# Nanobody designs against a Cyanophyceae DUF1330 protein

The target was a DUF1330 domain-containing protein from Cyanophyceae, possibly a single domain of it.

Target sequence: MSTIMITVGNLAENGAESLERYAQGVIPLLEQAGVKILGRYQGIEALVGEHPFDLVAVMEFPSLEAMKQFLASDAYGAMIPDRERAFKYLRTFACNTL

Starting nanobody, numbered sequentially along the chain: QVQLVESGGGSVQAGGSLRLSCAASGVTLSNTLAGWFRQAPGKQREFVAAILGAAGKTYYADSVKGRFTITRDNAKNTMYLQMDSLKPEDTAVYYCNALKFPTKLGVDTYWGQGTQVTVSS

All structures and changes in binding described here were predicted by computation, and none was checked by experiment.

## CDR2 and its neighbours on the target

The first design made two mutations in the starting nanobody, which served as the template: Y59->V in CDR2 and P102->V in CDR3. Y59 had packed against the target's L11 and hydrogen-bonded to its D54, while the backbone of P102 had bonded to target R40. The design ranked far lower. It had no reliable bound structure, and the loss could not be assigned to either mutation.

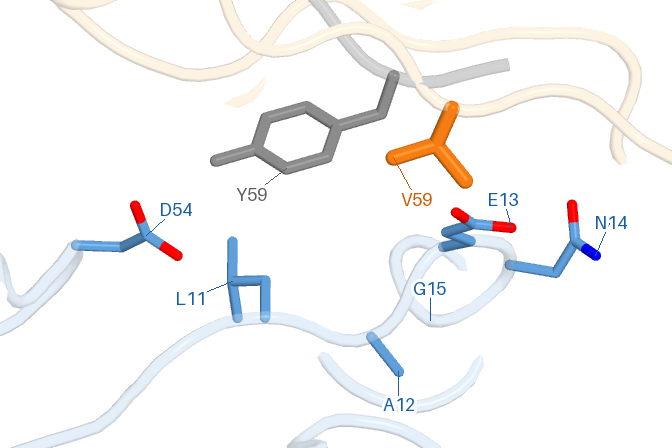
Y59->V near target L11, E13 and D54, with the old side chain in gray, the new one in orange and target residues in blue. Throughout, dashed lines are the polar contacts of just the one model drawn; the text counts only contacts that most of the models share.

Next, K57->R replaced a CDR2 lysine that lay against target D54 and formed a salt bridge with it. Predicted affinity was lower. The nanobody could not be placed with confidence. Arginine keeps the positive charge, so its bulkier, flat tip may have fitted less well.

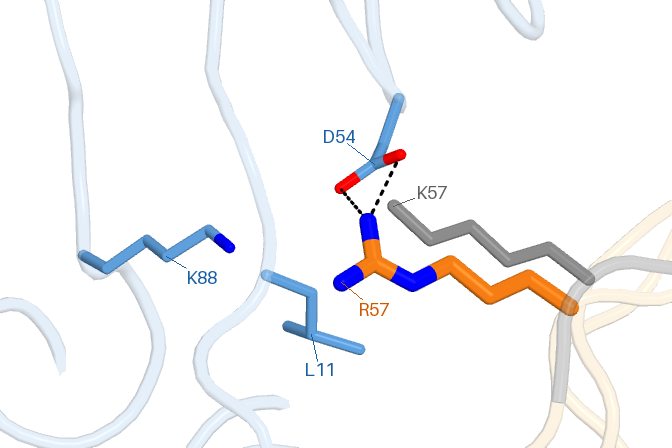
K57->R with target L11, D54 and K88.

Y59->V was then tested alone, again changing the tyrosine that touched target L11 and D54. The modelled interaction got much weaker. No dependable pose emerged, and this mutation was evidently enough for a large loss without P102->V. Short, branched valine probably could not reach across the space that tyrosine had filled.

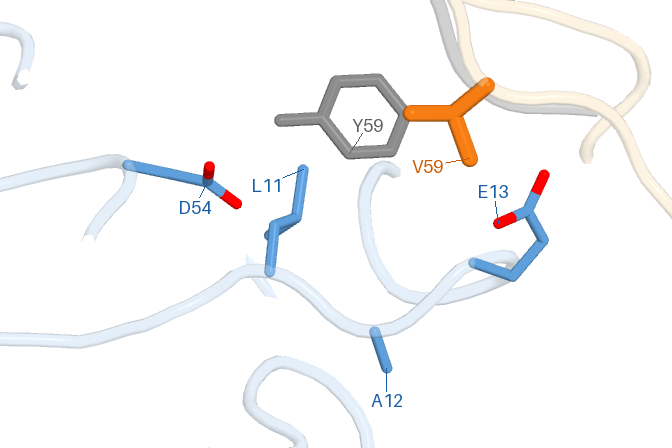
Y59->V laid onto the template's pose, with target L11, A12, E13 and D54.

Y59->M put a flexible side chain at the same position beside target L11 and D54. This design ranked about level with the template, which was retained. Methionine packed against target L11 and E13 without bonding to D54. The hydrogen bond therefore seemed dispensable if the side chain was long enough to pack.

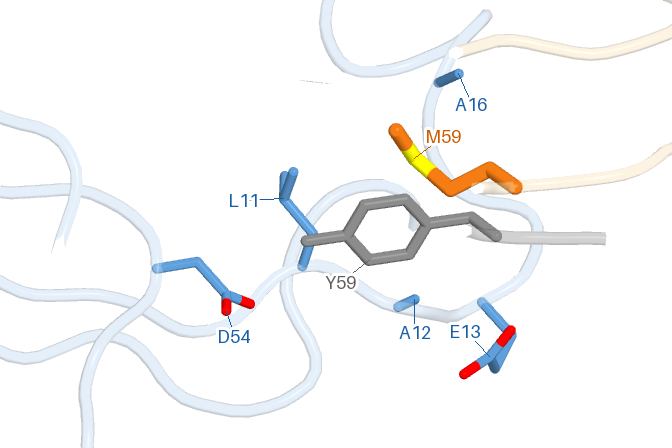
Y59->M with target L11, A12, E13, A16 and D54.

L52->I altered a CDR2 leucine that rested on target Q42 and L55 and bonded to Q42 through its backbone. The result was a large predicted loss, with no trustworthy pose. Isoleucine is the same size but branches next to the backbone, which may have disturbed both the packing and the bond.

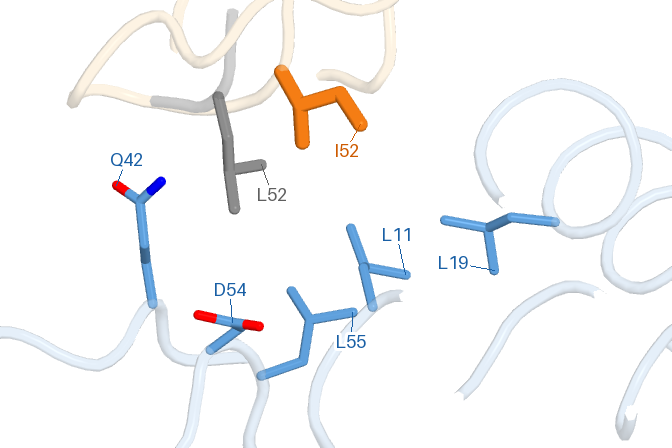
L52->I with target L11, L19, Q42, D54 and L55.

A54->V was combined with Y59->W. The binder's A54 had made a backbone hydrogen bond to target Q42, and Y59 had contacted target L11 and D54. Predicted affinity was essentially unchanged, and neither mutation was kept. V54 preserved the backbone bond, while tryptophan packed against target L11 and E13 as methionine had. This supported the idea that reach mattered at position 59.

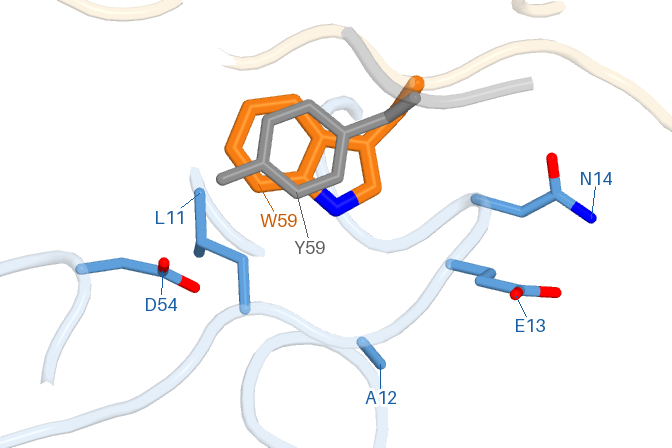
Y59->W with target L11, A12, E13, N14 and D54.

## CDR3 and CDR2 along the target's R40 and Q42 strand

F101->W enlarged a CDR3 ring that lay against target R40. The design ranked worse. Its binding geometry was uncertain, but a plausible explanation is that the larger ring crowded a space suited to phenylalanine.

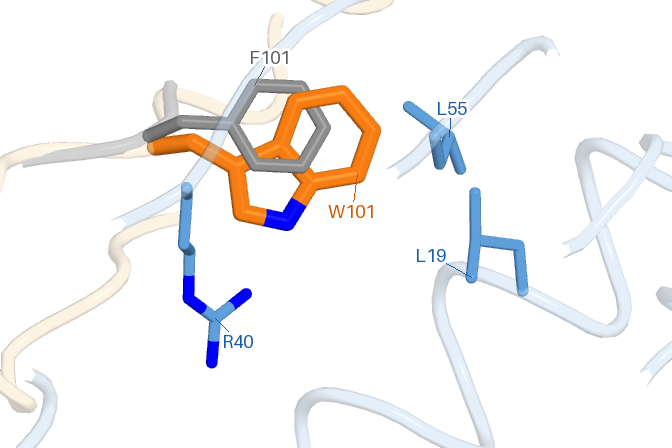
F101->W with target L19, R40 and L55.

F101->L exchanged that same ring on target R40 for an aliphatic side chain. Predicted affinity was far lower, and the complex could not be modelled reliably. Aromatic faces often pack well against arginine. That could explain why leucine fared worse than tryptophan, with phenylalanine offering both a ring and a suitable size.

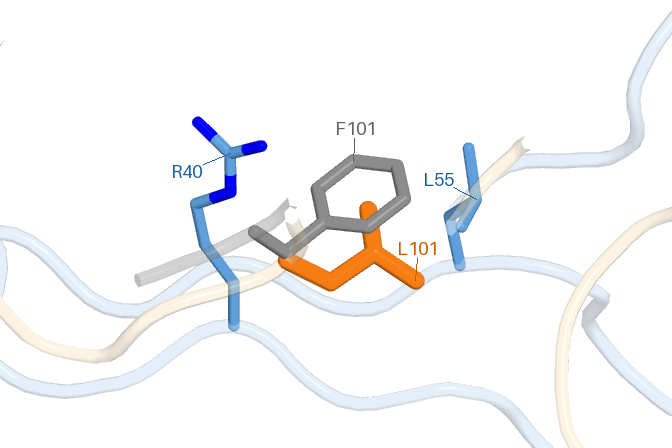
F101->L with target R40 and L55.

Back in CDR2, A55->N was paired with Y59->H. The binder's A55 had only grazed target Q42, whereas Y59 had engaged target L11 and D54. The pair ranked much worse and gave no convincing pose. Histidine is shorter and more polar than the residues tolerated at 59, although asparagine could also have been responsible.

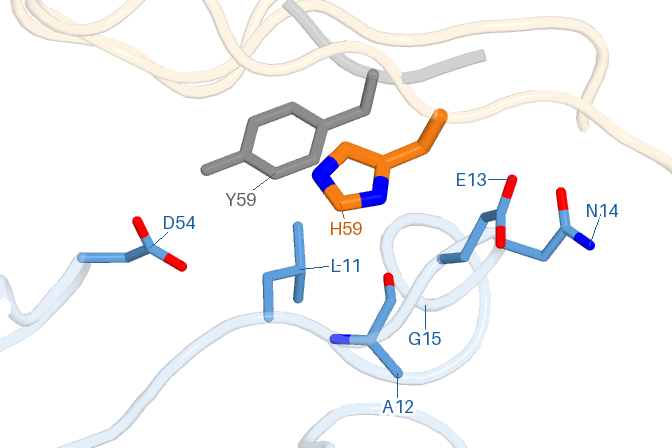
Y59->H with target L11, E13, N14 and D54.

K104->V changed a CDR3 lysine that made only marginal contact with target I37. The modelled interaction got weaker. No pose was dependable, and so faint an original contact did little to explain the result. Losing the charge or adding a branch near the backbone may have altered the loop.

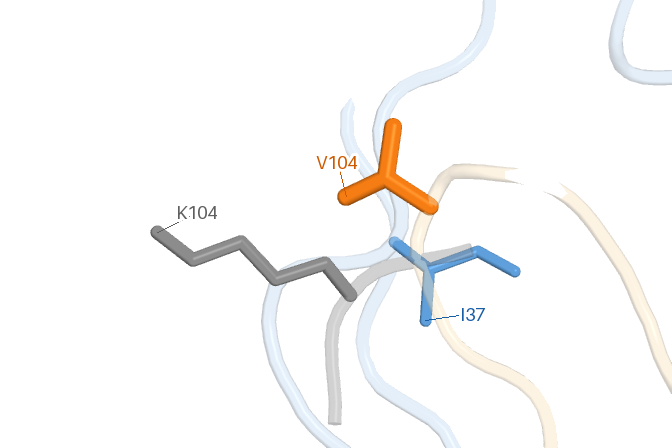
K104->V laid onto the template's pose, with target I37.

Y59->F and F101->T came together. One removed the hydroxyl from the tyrosine at target L11 and D54, and the other replaced the ring on target R40. A large predicted loss followed, without a reliable structure. Since methionine had managed without the hydroxyl and F101->L alone had been costly, threonine was the likelier cause, though neither mutation was isolated.

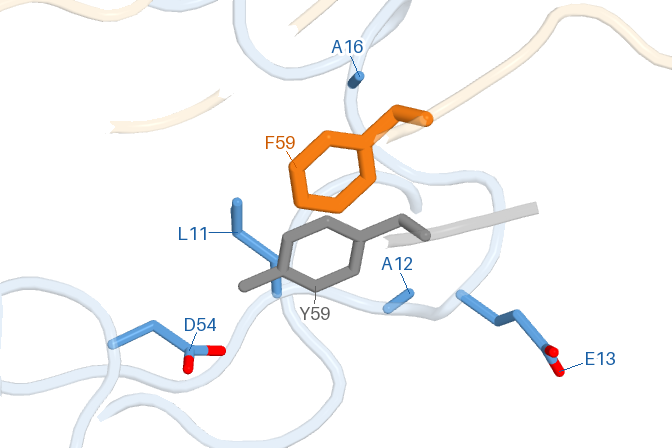
Y59->F with target L11, A12, E13, A16 and D54.

## CDR3 between the target's helix and strand

V107->F and T109->E changed two residues facing a target helix. V107 had packed against A23 and I27 of that helix and made a backbone bond to Q24, while T109 had lain against E20 and hydrogen-bonded to Q24. The design ranked far below the template, and its placement was unresolved. Phenylalanine may have been too bulky, or glutamate may have been repelled by target E20.

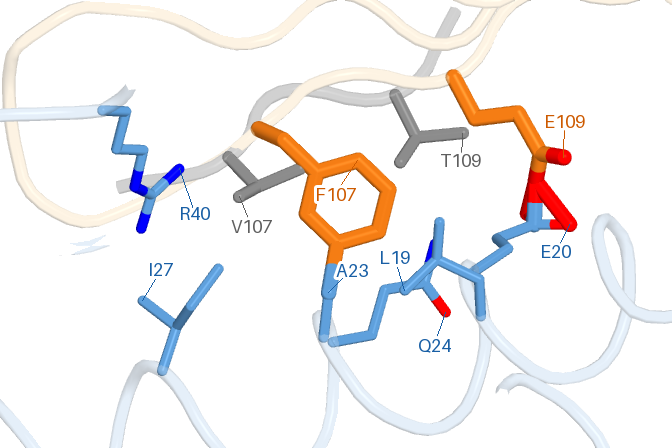
V107->F and T109->E with target E20, A23, Q24, I27 and R40.

K104->R lengthened the lysine that brushed target I37 while keeping its charge. Predicted affinity was much higher, and this design became the template. The backbone of R104 now bonded to target R40. Elsewhere, the binder's R45 lost a salt bridge to target E17, and its L99 lost contact with target L19. Arginine may have favored a loop shape that met the strand better, where valine had not, but the contacts only partly explained so large a gain.

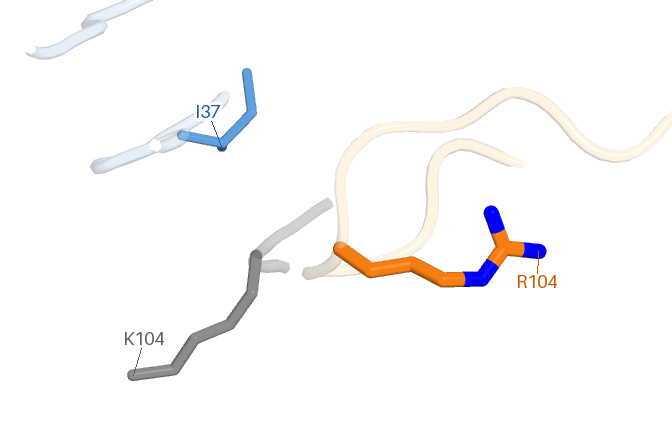
K104->R with target I37.

On this template, L99->I was joined with F101->L. L99 had packed against target E20, and F101 against target R40. The modelled interaction became far weaker, with no credible pose. F101->L had already been costly on the earlier template, so it may have accounted for the loss, leaving the effect of isoleucine unknown.

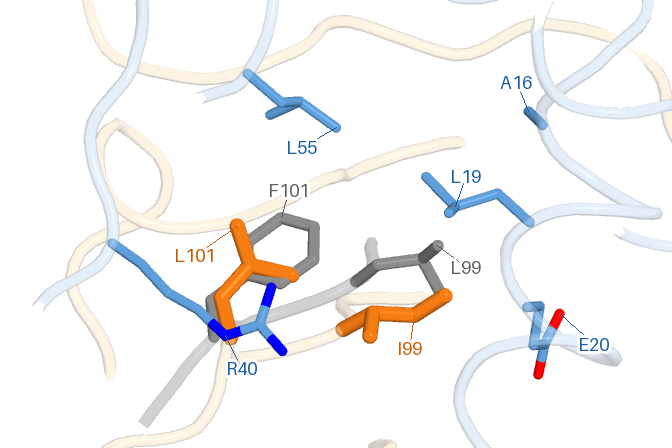
L99->I and F101->L with target A16, L19, E20, R40 and L55.

G106->P replaced a glycine whose backbone hydrogen-bonded to target R40. The design ranked much lower and could not be docked with confidence. Proline lacks a backbone NH and restricts the chain's angles, either of which could have broken that bond.

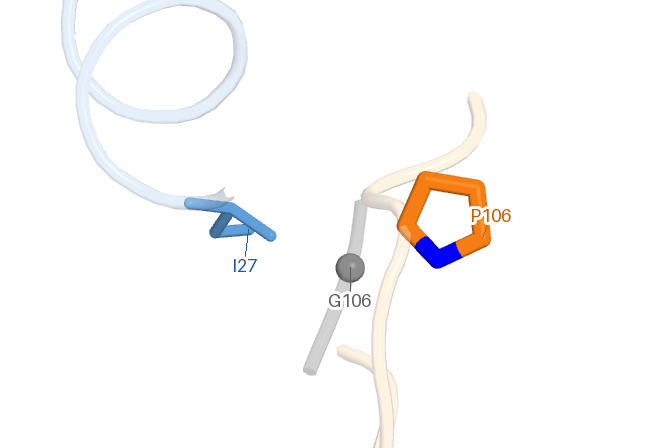
G106->P with target I27.

## The loops at target Q42 and the helix face

A55->V in CDR2 was combined with T109->S in CDR3. In the current template, the binder's A55 made a backbone bond to target Q42, and T109 both touched and hydrogen-bonded to target E20. The design ranked higher and became the template, carrying R104 forward.

V55 kept the backbone bond and added packing against target Q42 and I44, while S109 kept the bond to E20 without the packing. The binder's L99 regained target L19, but L52 lost contact with target D54, and V107 lost its backbone bond to Q24. Valine's added hydrophobic contact was a plausible source of the gain, though the two mutations were never separated.

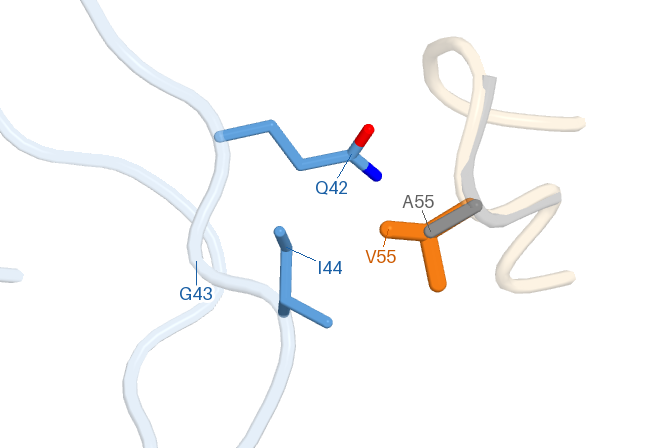
A55->V with target Q42, G43 and I44.

L105->G removed a CDR3 side chain that packed against target I27, L30, E31 and I37. Predicted affinity fell sharply. Glycine only skimmed target I27, I37 and R40, and the binder's L99 again lost target L19. The leucine had probably anchored the loop in the largely hydrophobic patch between helix and strand.

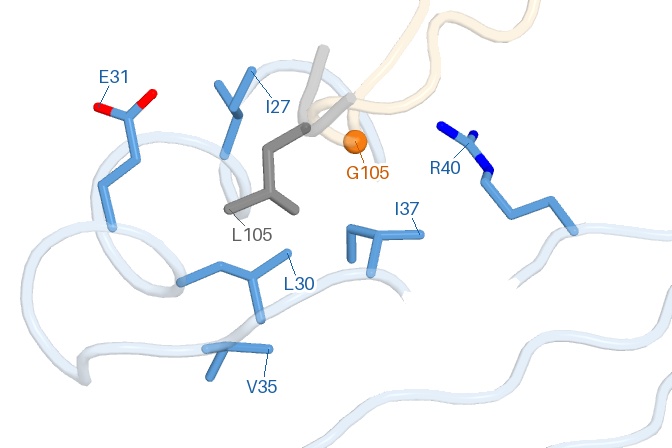
L105->G with target I27, L30, E31, V35, I37 and R40.

G106->P was tried on the updated template, where glycine still bonded to target R40 through its backbone. It ranked far worse. This time a structure showed the bond gone and proline in only faint contact with target I27. The binder's L105 lost target L30 and I37, and V107 lost Q24, although L52 regained target D54. Proline appeared to have distorted the loop and displaced its neighbours.

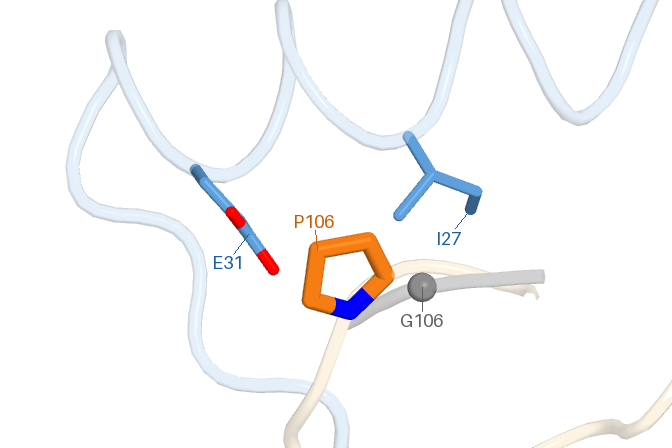
G106->P with target I27 and E31.

A54->I enlarged the CDR2 alanine whose backbone bonded to target Q42. The ranking was about the same, and the template stayed. Isoleucine kept that bond and added no packing, as with valine earlier, suggesting that this position contributed mainly through its backbone.

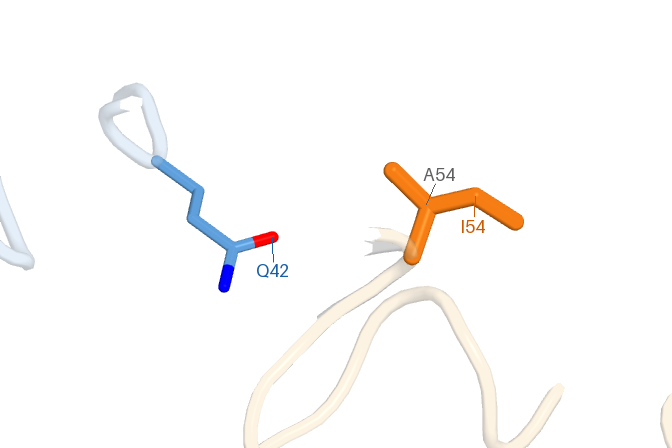
A54->I with target Q42.

## What the target wants from a binder

The best design carried A55->V, K104->R and T109->S. It ranked far above the starting nanobody, and its interface was predicted with moderate confidence.

Final sequence: QVQLVESGGGSVQAGGSLRLSCAASGVTLSNTLAGWFRQAPGKQREFVAAILGAVGKTYYADSVKGRFTITRDNAKNTMYLQMDSLKPEDTAVYYCNALKFPTRLGVDSYWGQGTQVTVSS

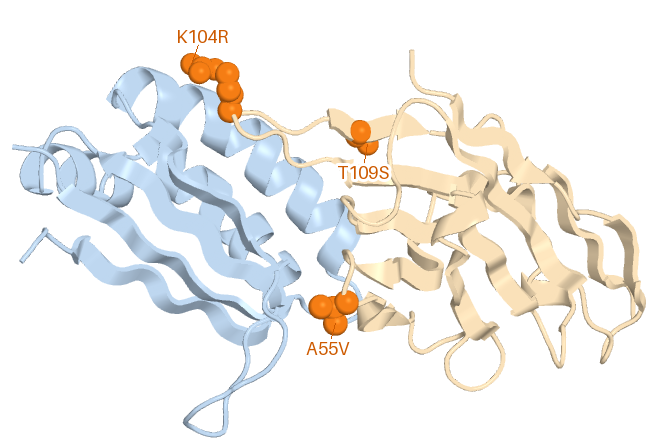
The final complex, with the target in pale blue, the binder in pale orange and side chains that differ from the start as orange spheres.

In CDR3, the predictions favor phenylalanine at 101 against target R40, leucine at 105 against target I27, L30, E31 and I37, and glycine at 106 for the backbone bond to R40. Arginine at 104 gave the largest predicted gain, although its backbone bond was absent from the final model, leaving its role uncertain. V107 and S109 met the target's helix, but neither position was tested alone.

In CDR2, the predictions favor leucine at 52 against target Q42 and L55, lysine at 57 for the salt bridge to target D54, and a long side chain such as tyrosine or methionine at 59 against target L11. Valine at 55, reaching target I44, was favored together with serine at 109. Position 54 tolerated larger hydrophobic residues without benefit.

The predictions argue against valine at 59 or 104, glycine at 105 and proline at 106. They also discourage the seemingly mild mutations L52->I, K57->R, F101->W and F101->L, which suggests that side-chain shape mattered here as well as chemical class.